# Shaping a minibinder against a zebrafish phosphatase domain

The target is the tyrosine-protein phosphatase domain of protein tyrosine phosphatase domain-containing protein 1 from Danio rerio.

Target sequence: YSSWITDHLLAMARPSTEIVEKFNIIEQFHVCGLKTVINLQRPGEHASCGSTLEPESGFTYRPELFMEAGIYFYNFGWKDYGVASLTTILDMVKVMSFAMQEGKIAVHCHAGLGRTGVLIACFLVFTSRMSADQAILFVRAKRPNSIQTRGQLLCVREFAQFLVPLRSVFSC

Starting design, an 89-residue minibinder: SQVELHKILSKFVNDYVNAPISEKEKVVKQFARDAAEYVGGKRFNEREAHIARHMGGLAAYLTPDYGFLYRAIFDIDRKRGRVRVYLRQ

Structure prediction before any mutation:
Amino acid sequence: YSSWITDHLLAMARPSTEIVEKFNIIEQFHVCGLKTVINLQRPGEHASCGSTLEPESGFTYRPELFMEAGIYFYNFGWKDYGVASLTTILDMVKVMSFAMQEGKIAVHCHAGLGRTGVLIACFLVFTSRMSADQAILFVRAKRPNSIQTRGQLLCVREFAQFLVPLRSVFSC
Amino acid sequence: SQVELHKILSKFVNDYVNAPISEKEKVVKQFARDAAEYVGGKRFNEREAHIARHMGGLAAYLTPDYGFLYRAIFDIDRKRGRVRVYLRQ
């Protein structure tokens, strides 16, 4: 249910408290140096699918599960099969870029394919100077069926164009 | 505790990224209040100090127009639980 897109970026399907405990996911994250989890689901998303939602978080796990283990947690609510605004994506990839200083990052949505694929592709465009199409192909090569809709694919392309004027200015 | 620092950081980042532009300043000001209240009068162990440094650094990186607020909060540390915020160039 997970694929390393780079040596530092893990794309995965949503975990649950049961799965995290049963498969000792926290220990595996510590061993590989994973320090940040990013959840792209909206609270309450997919309440009727599979694992029961935790009442306080609205996810299949409590974020405190990671926090208690010293793992940073961020939730960037993103509509299933949807796209986020380009400025929101920029904020997301800036958080990811800063979080990379702490260690490796896991990104998940429901299946870890659509929204997760878009965000990771945008991050690659932002950090590694890939073209949008190079980033899409790279993510799909590492995790087949990633970036599930035409709107999501176009989002990566639009984000790359959005960055062009910004690349003429040094970032702080 | 480290969990409380994680919650303050997570709330800020989540609220800021998800907020419309018209609400982003409110999010920053709420974070500044939460951080100042929690950091004030507290001693940090090494784990907590590291999280506080990361929190201040990320806040300054993500919202550079508010760096003056963050420098006031995160440069004020207890002698044994020092916290410093570094802006990346």
């Amino acid at each position: 249910y997970s694929s390393w897109i780079t040596d530092h970026l893990l794309a995965m399907a949503r975990p649950s408290t049961e799965i995290v405990e049963k498969f000792n996911i926290i220990e595996q994250f510590h061993v590989c140096g994973l320090k940040t989890v990013i959840n792209l689901q909206r609270p309450g998303e997919h309440a009727s699918c599979g694992s029961t939602l935790e009442p306080e978080s609205g996810f299949t796990y409590r974020p405190e599960l990671f926090m208690e283990a010293g793992i940073y947690f961020y939730n960037f609510g993103w509509k299933d099969y949807g796209v986020a605004s380009l400025t929101t994506i920029l904020d997301m990839v800036k958080v990811m870029s800063f979080a990379m200083q702490e260690g490796k990052i896991a990104v998940h949505c429901h299946a870890g394919l659509g929204r997760t694929g878009v965000l990771i592709a945008c991050f690659l465009v932002f950090t590694s100077r890939m073209s949008a199409d190079q980033a899409i192909l790279f993510v799909r090569a590492k995790r087949p069926n990633s970036i599930q809709t035409r709107g999501q694919l176009l989002c990566v392309r639009e984000f790359a164009q959005f960055l062009v004027p910004l690349r003429s200015v040094f970032s702080c | 505790s480290q969990v409380e620092l994680h919650k303050i950081l997570s709330k800020f980042v989540n609220d800021y990224v998800n907020a419309p532009i018209s609400e982003k300043e409110k999010v920053v000001k709420q974070f500044a209040r939460d951080a100042a209240e929690y950091v004030g009068g507290k001693r940090f162990n090494e784990r907590e100090a590291h999280i506080a440094r990361h929190m201040g650094g990320l806040a300054a990186y993500l919202t550079p127009d508010y760096g003056f607020l963050y420098r006031a909060i995160f440069d004020i540390d207890r002698k044994r639980g020092r916290v410093r915020v570094y802006l990346r160039q």

Every complex described here is a computed model, and every outcome is a prediction drawn from such models, with nothing measured.

The binder sits on the target mainly through helices 1 and 3. Helix 1 begins beside the target's Glu64, Met67 and Glu68, then follows the strand from Tyr72 to Asn75. Binder Ser10, Asn14 and Asn18 hydrogen-bond to that strand's backbone, while Leu9, Val13 and Val17 cover hydrophobic side chains. From helix 3, His54, Leu58 and Tyr61 gather around target Phe98, and His50 and His54 hydrogen-bond to target Glu102. Helix 2 adds a salt bridge from Lys24 to target Asp91.

Each step makes replacements in the binder, starting from the best design so far, and is judged against that design.

## Step 1: N14F, Y16F, L69K

With N14F, Y16F and L69K, predicted binding is stronger. In helix 1, Phe14 gives up a backbone hydrogen bond to target Asn75 but lies against Asn75 and Phe76. Binder Phe16 rests on target Asp91, which the tyrosine only grazed, and loop residue 69 stays off the interface. Improved packing may explain the gain, though no replacement is isolated. All three carry forward.

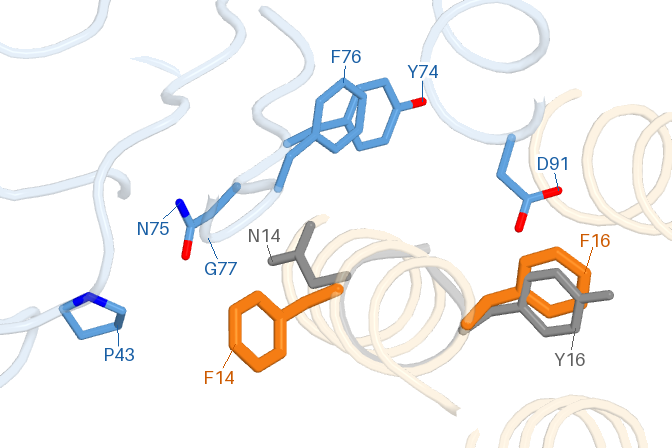
N14F and Y16F, with old side chains in gray, new ones in orange and target residues, including Asn75, Phe76 and Asp91, in blue. Throughout, dashed lines are the polar contacts of just the one model drawn; the text counts only contacts that most of the models share.

## Step 2: V13L, V17I

V13L and V17I together are predicted to be neutral. In helix 1, Leu13 keeps target Tyr74 and Val95 but loses Phe76, while Ile17 meets target Phe76 and Met92 just as valine did. Valine seems large enough for this hydrophobic patch, and both valines stay.

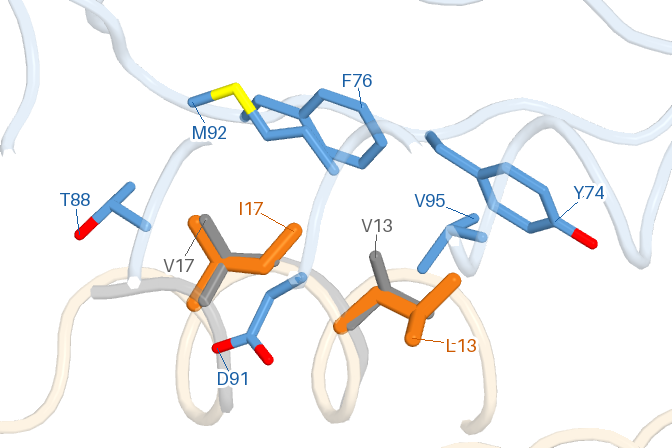
V13L and V17I beside target Tyr74, Phe76, Met92 and Val95.

## Step 3: F14L, N18H

F14L and N18H leave predicted affinity about the same. Binder Leu14 only brushes target Asn75 and Phe76, but binder His18 adds packing on Phe76 and a hydrogen bond to the Gly77 backbone. Loss and gain may cancel; neither replacement is kept.

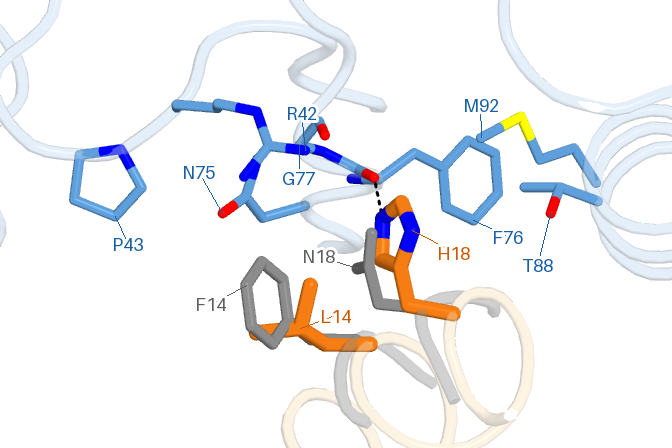
F14L and N18H near target Asn75, Phe76 and Gly77.

## Step 4: F14A, F16Y, G57L, R78K

After F14A, F16Y, G57L and R78K, the modelled interaction is about as strong as before. Ala14 sheds most of the ring's packing, while Leu57 in helix 3 reaches target Phe98, perhaps compensating. Binder Tyr16 still meets target Asp91, and loop position 78 remains uninvolved. The set is dropped.

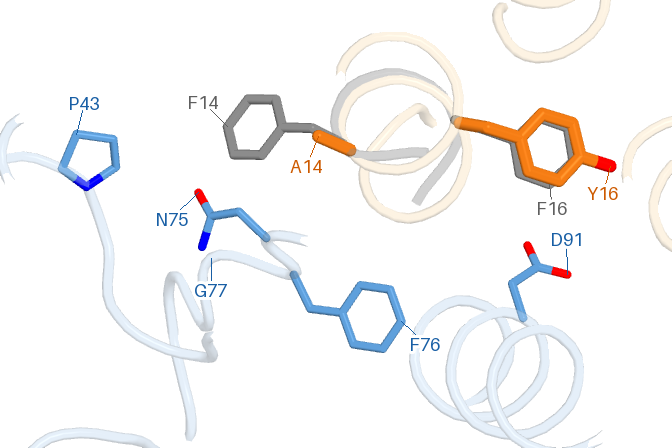
F14A and F16Y with target Asn75, Phe76 and Asp91.

## Step 5: V17I, H54R

The pair V17I and H54R is predicted to bind equally well. Binder Arg54 forms a salt bridge with target Glu102 and hydrogen bonds to Gln101 and the Phe98 backbone, but abandons histidine's contacts with target Tyr72 and Tyr74. Binder Ile17 keeps valine's partners. The trade appears even, and the pair is not retained.

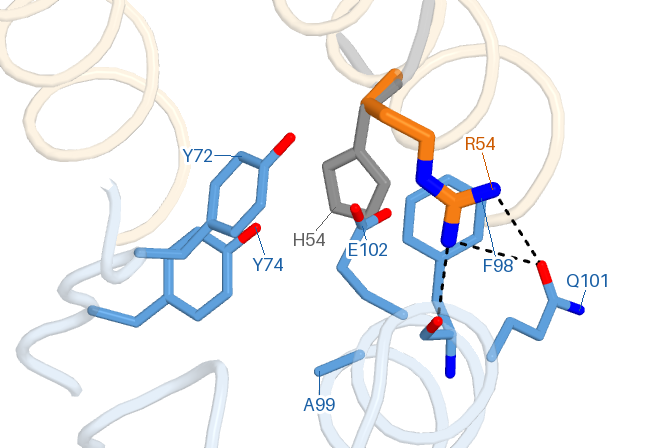
H54R among target Tyr72, Tyr74, Phe98, Gln101 and Glu102.

## Step 6: Q2V, F16N, L58F, Y61V

Q2V, F16N, L58F and Y61V make predicted binding far weaker. Binder Val2 cannot keep the side-chain hydrogen bond to target Glu68's backbone, Asn16 scarcely reaches target Asp91, and Val61 loses target Phe98. Binder Phe58 keeps leucine's partners, but its bulk may disturb helix 1, which loses packing on target Tyr72, Phe76 and Val95. The blame cannot be divided, and all four are discarded.

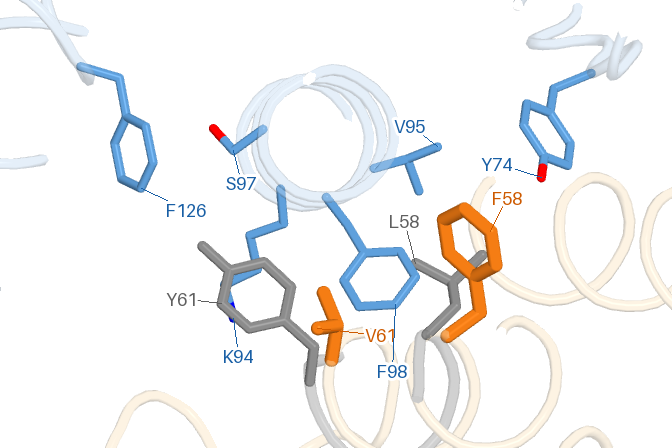
L58F and Y61V facing target Tyr74, Lys94, Val95 and Phe98.

## Step 7: Q2L, V17I

Predicted affinity holds steady with Q2L and V17I. Binder Leu2 loses the hydrogen bond to target Glu68, and Ile17 again behaves like valine. That bond at the helix tip seems dispensable, so its loss alone is unlikely to explain step 6. Nothing is carried forward.

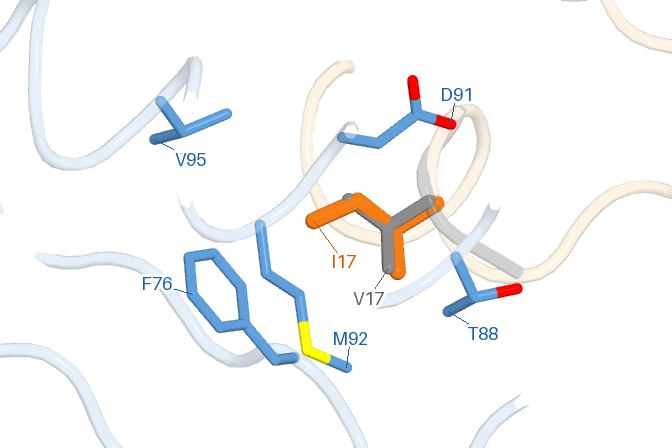
V17I against target Phe76 and Met92.

## Step 8: V3M, Y61K

With V3M and Y61K, the modelled interaction gets slightly stronger. The longer Met3, early in helix 1, reaches target Glu64 as well as Met67 and Glu68. Binder Lys61 stays on target Phe98 but no longer touches Lys94. Methionine's reach may help, although the two effects are not separated. Both replacements enter the best design so far.

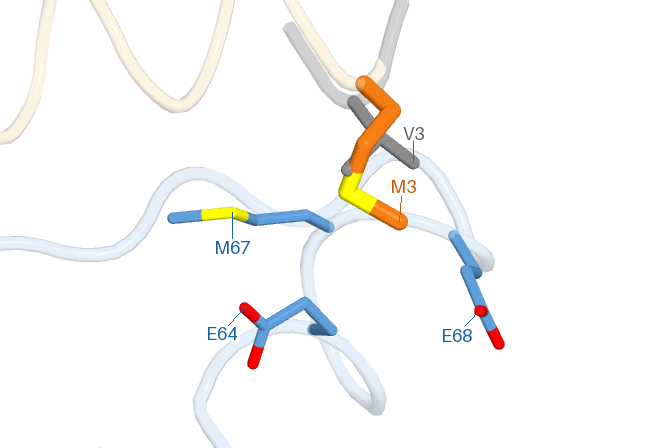
V3M beside target Glu64, Met67 and Glu68.

## Step 9: H6V, H54N

H6V with H54N is predicted to be neutral. Binder Val6 still covers target Met67 and Tyr72, while Asn54 touches target Phe98 and hydrogen-bonds to Tyr72 and Glu102. Smaller side chains can apparently do similar work here, but the histidines remain.

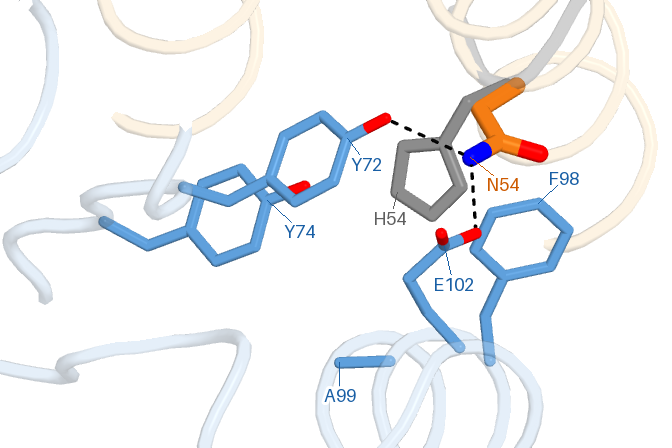
H54N with target Tyr72, Tyr74, Phe98 and Glu102.

## Step 10: M3V, S10A, F31Y

M3V, S10A and F31Y bring no clear change in predicted binding. Binder Val3 lets go of target Glu64, Ala10 lacks the hydroxyl that bonded to target Phe73's backbone, and position 31 in helix 2 makes no lasting contact. New contacts, including binder Leu62 on target Lys94, may offset the losses. The set is not adopted.

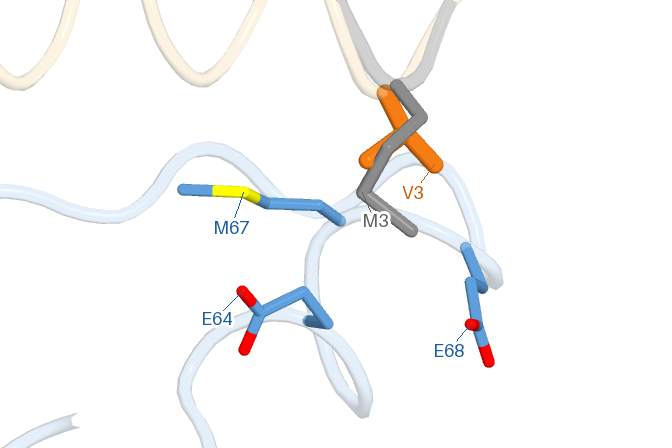
M3V near target Glu64, Met67 and Glu68.

## Step 11: S10A, K61Y

A design with S10A and K61Y is predicted to bind about as well. The hydrogen bond to target Phe73 disappears again, while binder Tyr61 spans target Lys94 and Phe98. Nearby, binder Leu58 slips off target Tyr74, so the ring's extra coverage may be balanced by losses. Ser10 and Lys61 stay.

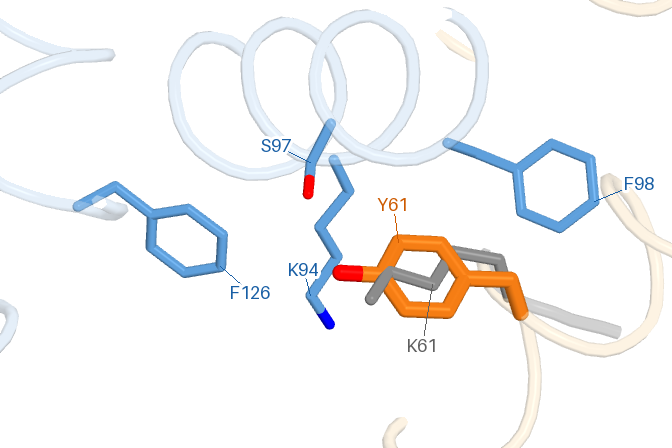
K61Y beside target Lys94 and Phe98.

## Step 12: H6Y, V13W

H6Y and V13W are jointly predicted to be deleterious. Both larger rings touch more of the target: Tyr6 adds target Gly70 and Ile71, and Trp13 adds target Asn75, Asp91 and Met92 while leaving Phe76. However, binder Lys7 loses its salt bridge to target Glu64, and Gln2 its bond to target Glu68. The bulk plausibly unseats helix 1, and the pair is discarded.

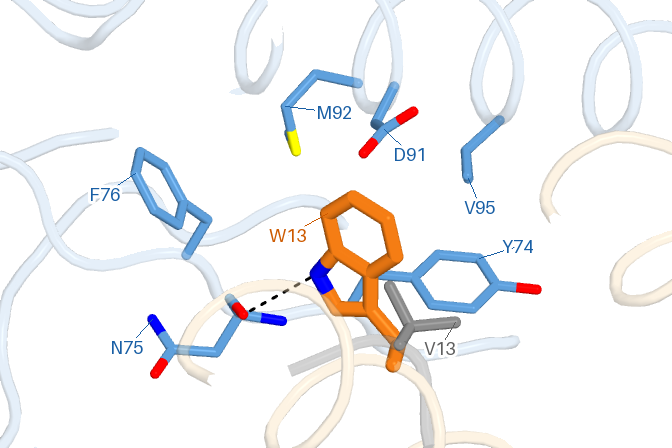
V13W among target Tyr74, Asn75, Asp91, Met92 and Val95.

## Step 13: N18V, H50Y, G57L

Predicted affinity is lower with N18V, H50Y and G57L. Binder Val18 forfeits the hydrogen bond to target Phe76's backbone. In helix 3, Tyr50 still bonds to target Glu102, but neighbouring His54 no longer does. Leu57 meets target Phe98 as in the neutral step 4, which makes the lost hydrogen bonds the likelier cause. None is kept.

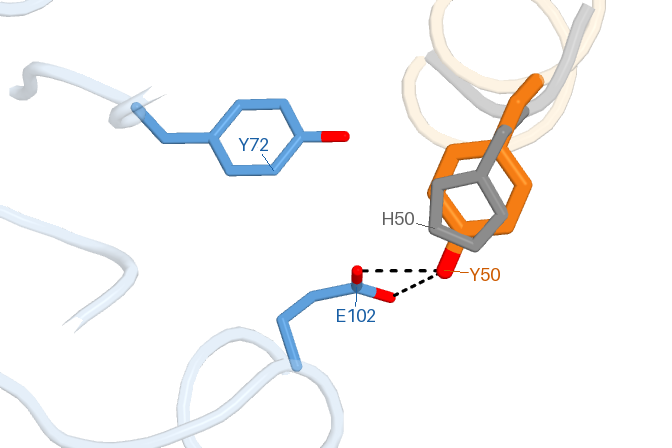
H50Y with target Tyr72 and Glu102.

## Step 14: M3V, S10A, F14H, K61Y

Combining M3V, S10A, F14H and K61Y is predicted to be neutral. Binder His14 lies on target Asn75 as phenylalanine did, and Ala10 touches target Phe73 without a hydrogen bond. Val3 loses target Glu64 while Tyr61 regains target Lys94. Undoing step 8 costs little in this company, consistent with its slight gain. The best design so far stands.

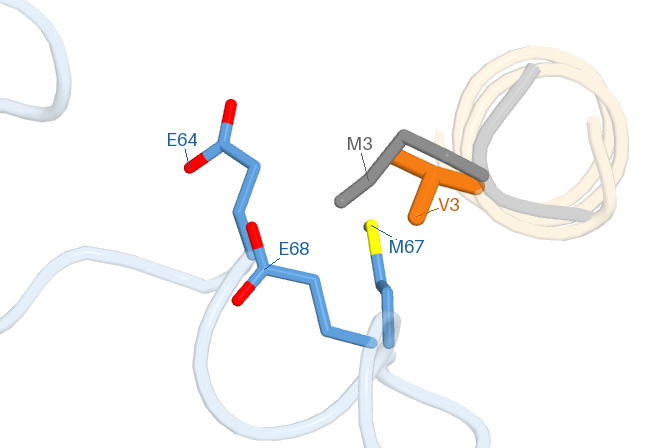
M3V facing target Glu64, Met67 and Glu68.

## Step 15: K7R, K61Y

K7R and K61Y leave predicted binding essentially unchanged. Binder Arg7 preserves the salt bridge to target Glu64 without lysine's packing, and Tyr61 again adds target Lys94. Either positive residue seems to serve at position 7. The pair is set aside.

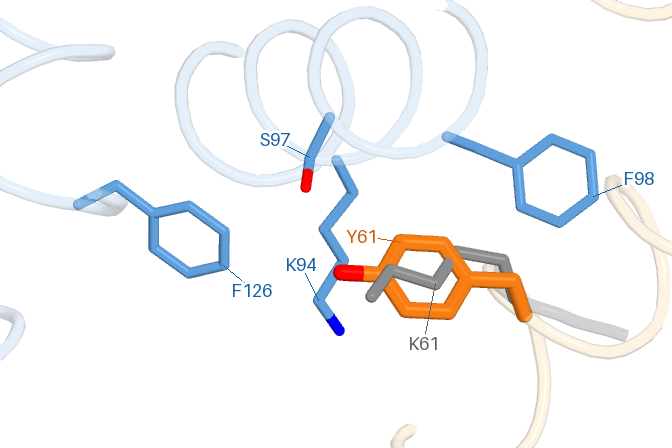
K61Y near target Lys94, Ser97 and Phe98.

## Step 16: S10A, G40R, K61Y, P64A

With S10A, G40R, K61Y and P64A, predicted affinity is higher. Binder Ala10 loses the bond to target Phe73 and Tyr61 gains target Lys94, as in step 11. That pair alone was neutral, which points to adding G40R, P64A or both. Neither loop residue 40 nor helix 3 residue 64 holds a contact with the target, so contacts do not explain the gain. Removing a proline might let the helix settle better. All four carry forward.

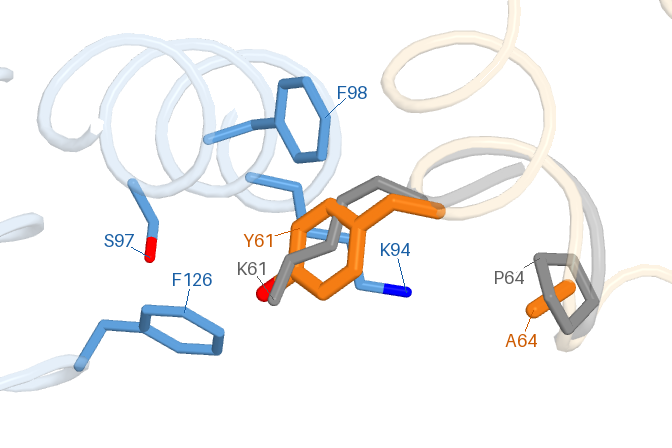
K61Y and P64A with target Lys94, Ser97, Phe98 and Phe126.

## Step 17: F14H, V17R

Under F14H and V17R, the modelled interaction gets weaker. Binder His14 keeps target Asn75, as in the neutral step 14, so suspicion falls on Arg17. It reaches target Thr88 and the Gly77 backbone but leaves Met92, and binder Asn18 loses its bond to target Phe76. A long, charged side chain probably suits this hydrophobic spot poorly. Both are dropped.

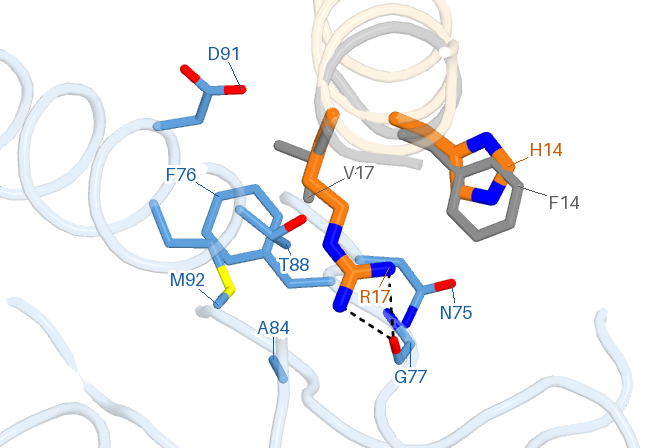
F14H and V17R beside target Asn75, Phe76, Gly77, Thr88 and Met92.

## What the predictions favor

The best design overall comes from step 16 and is predicted to bind far better than the start. It carries V3M, S10A, N14F, Y16F, G40R, P64A and L69K.

Final sequence: SQMELHKILAKFVFDFVNAPISEKEKVVKQFARDAAEYVRGKRFNEREAHIARHMGGLAAYLTADYGFKYRAIFDIDRKRGRVRVYLRQ

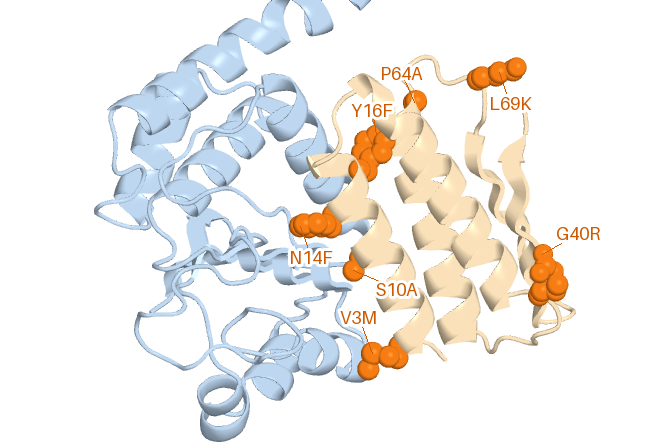
The final complex, with the target in pale blue, the binder in pale orange and side chains that differ from the start as orange spheres.

On helix 1, the predictions favor modest hydrophobic side chains at positions 9, 13 and 17, covering target Tyr72, Tyr74, Phe76, Met92 and Val95. Phenylalanines at binder positions 14 and 16 arrive with a gain, though alternatives are tolerated. Position 18 appears to want a hydrogen-bonding group for the target backbone, and position 7 a positive charge for target Glu64.

On helix 3, the favored pattern is polar residues at 50 and 54 that both reach target Glu102, leucines at 58 and 62 over target Val95, and tyrosine or lysine at 61 to reach target Phe98. Around the rim, binder Lys24 and Tyr66 engage target Asp91, and binder Asp65 pairs with target Lys94.

The warnings are inferred from grouped replacements. The predictions disfavor bulkier rings at binder positions 6, 13 and 58, arginine at 17, a short side chain at 61, and changes that break the hydrogen bonds made by 18 and 54.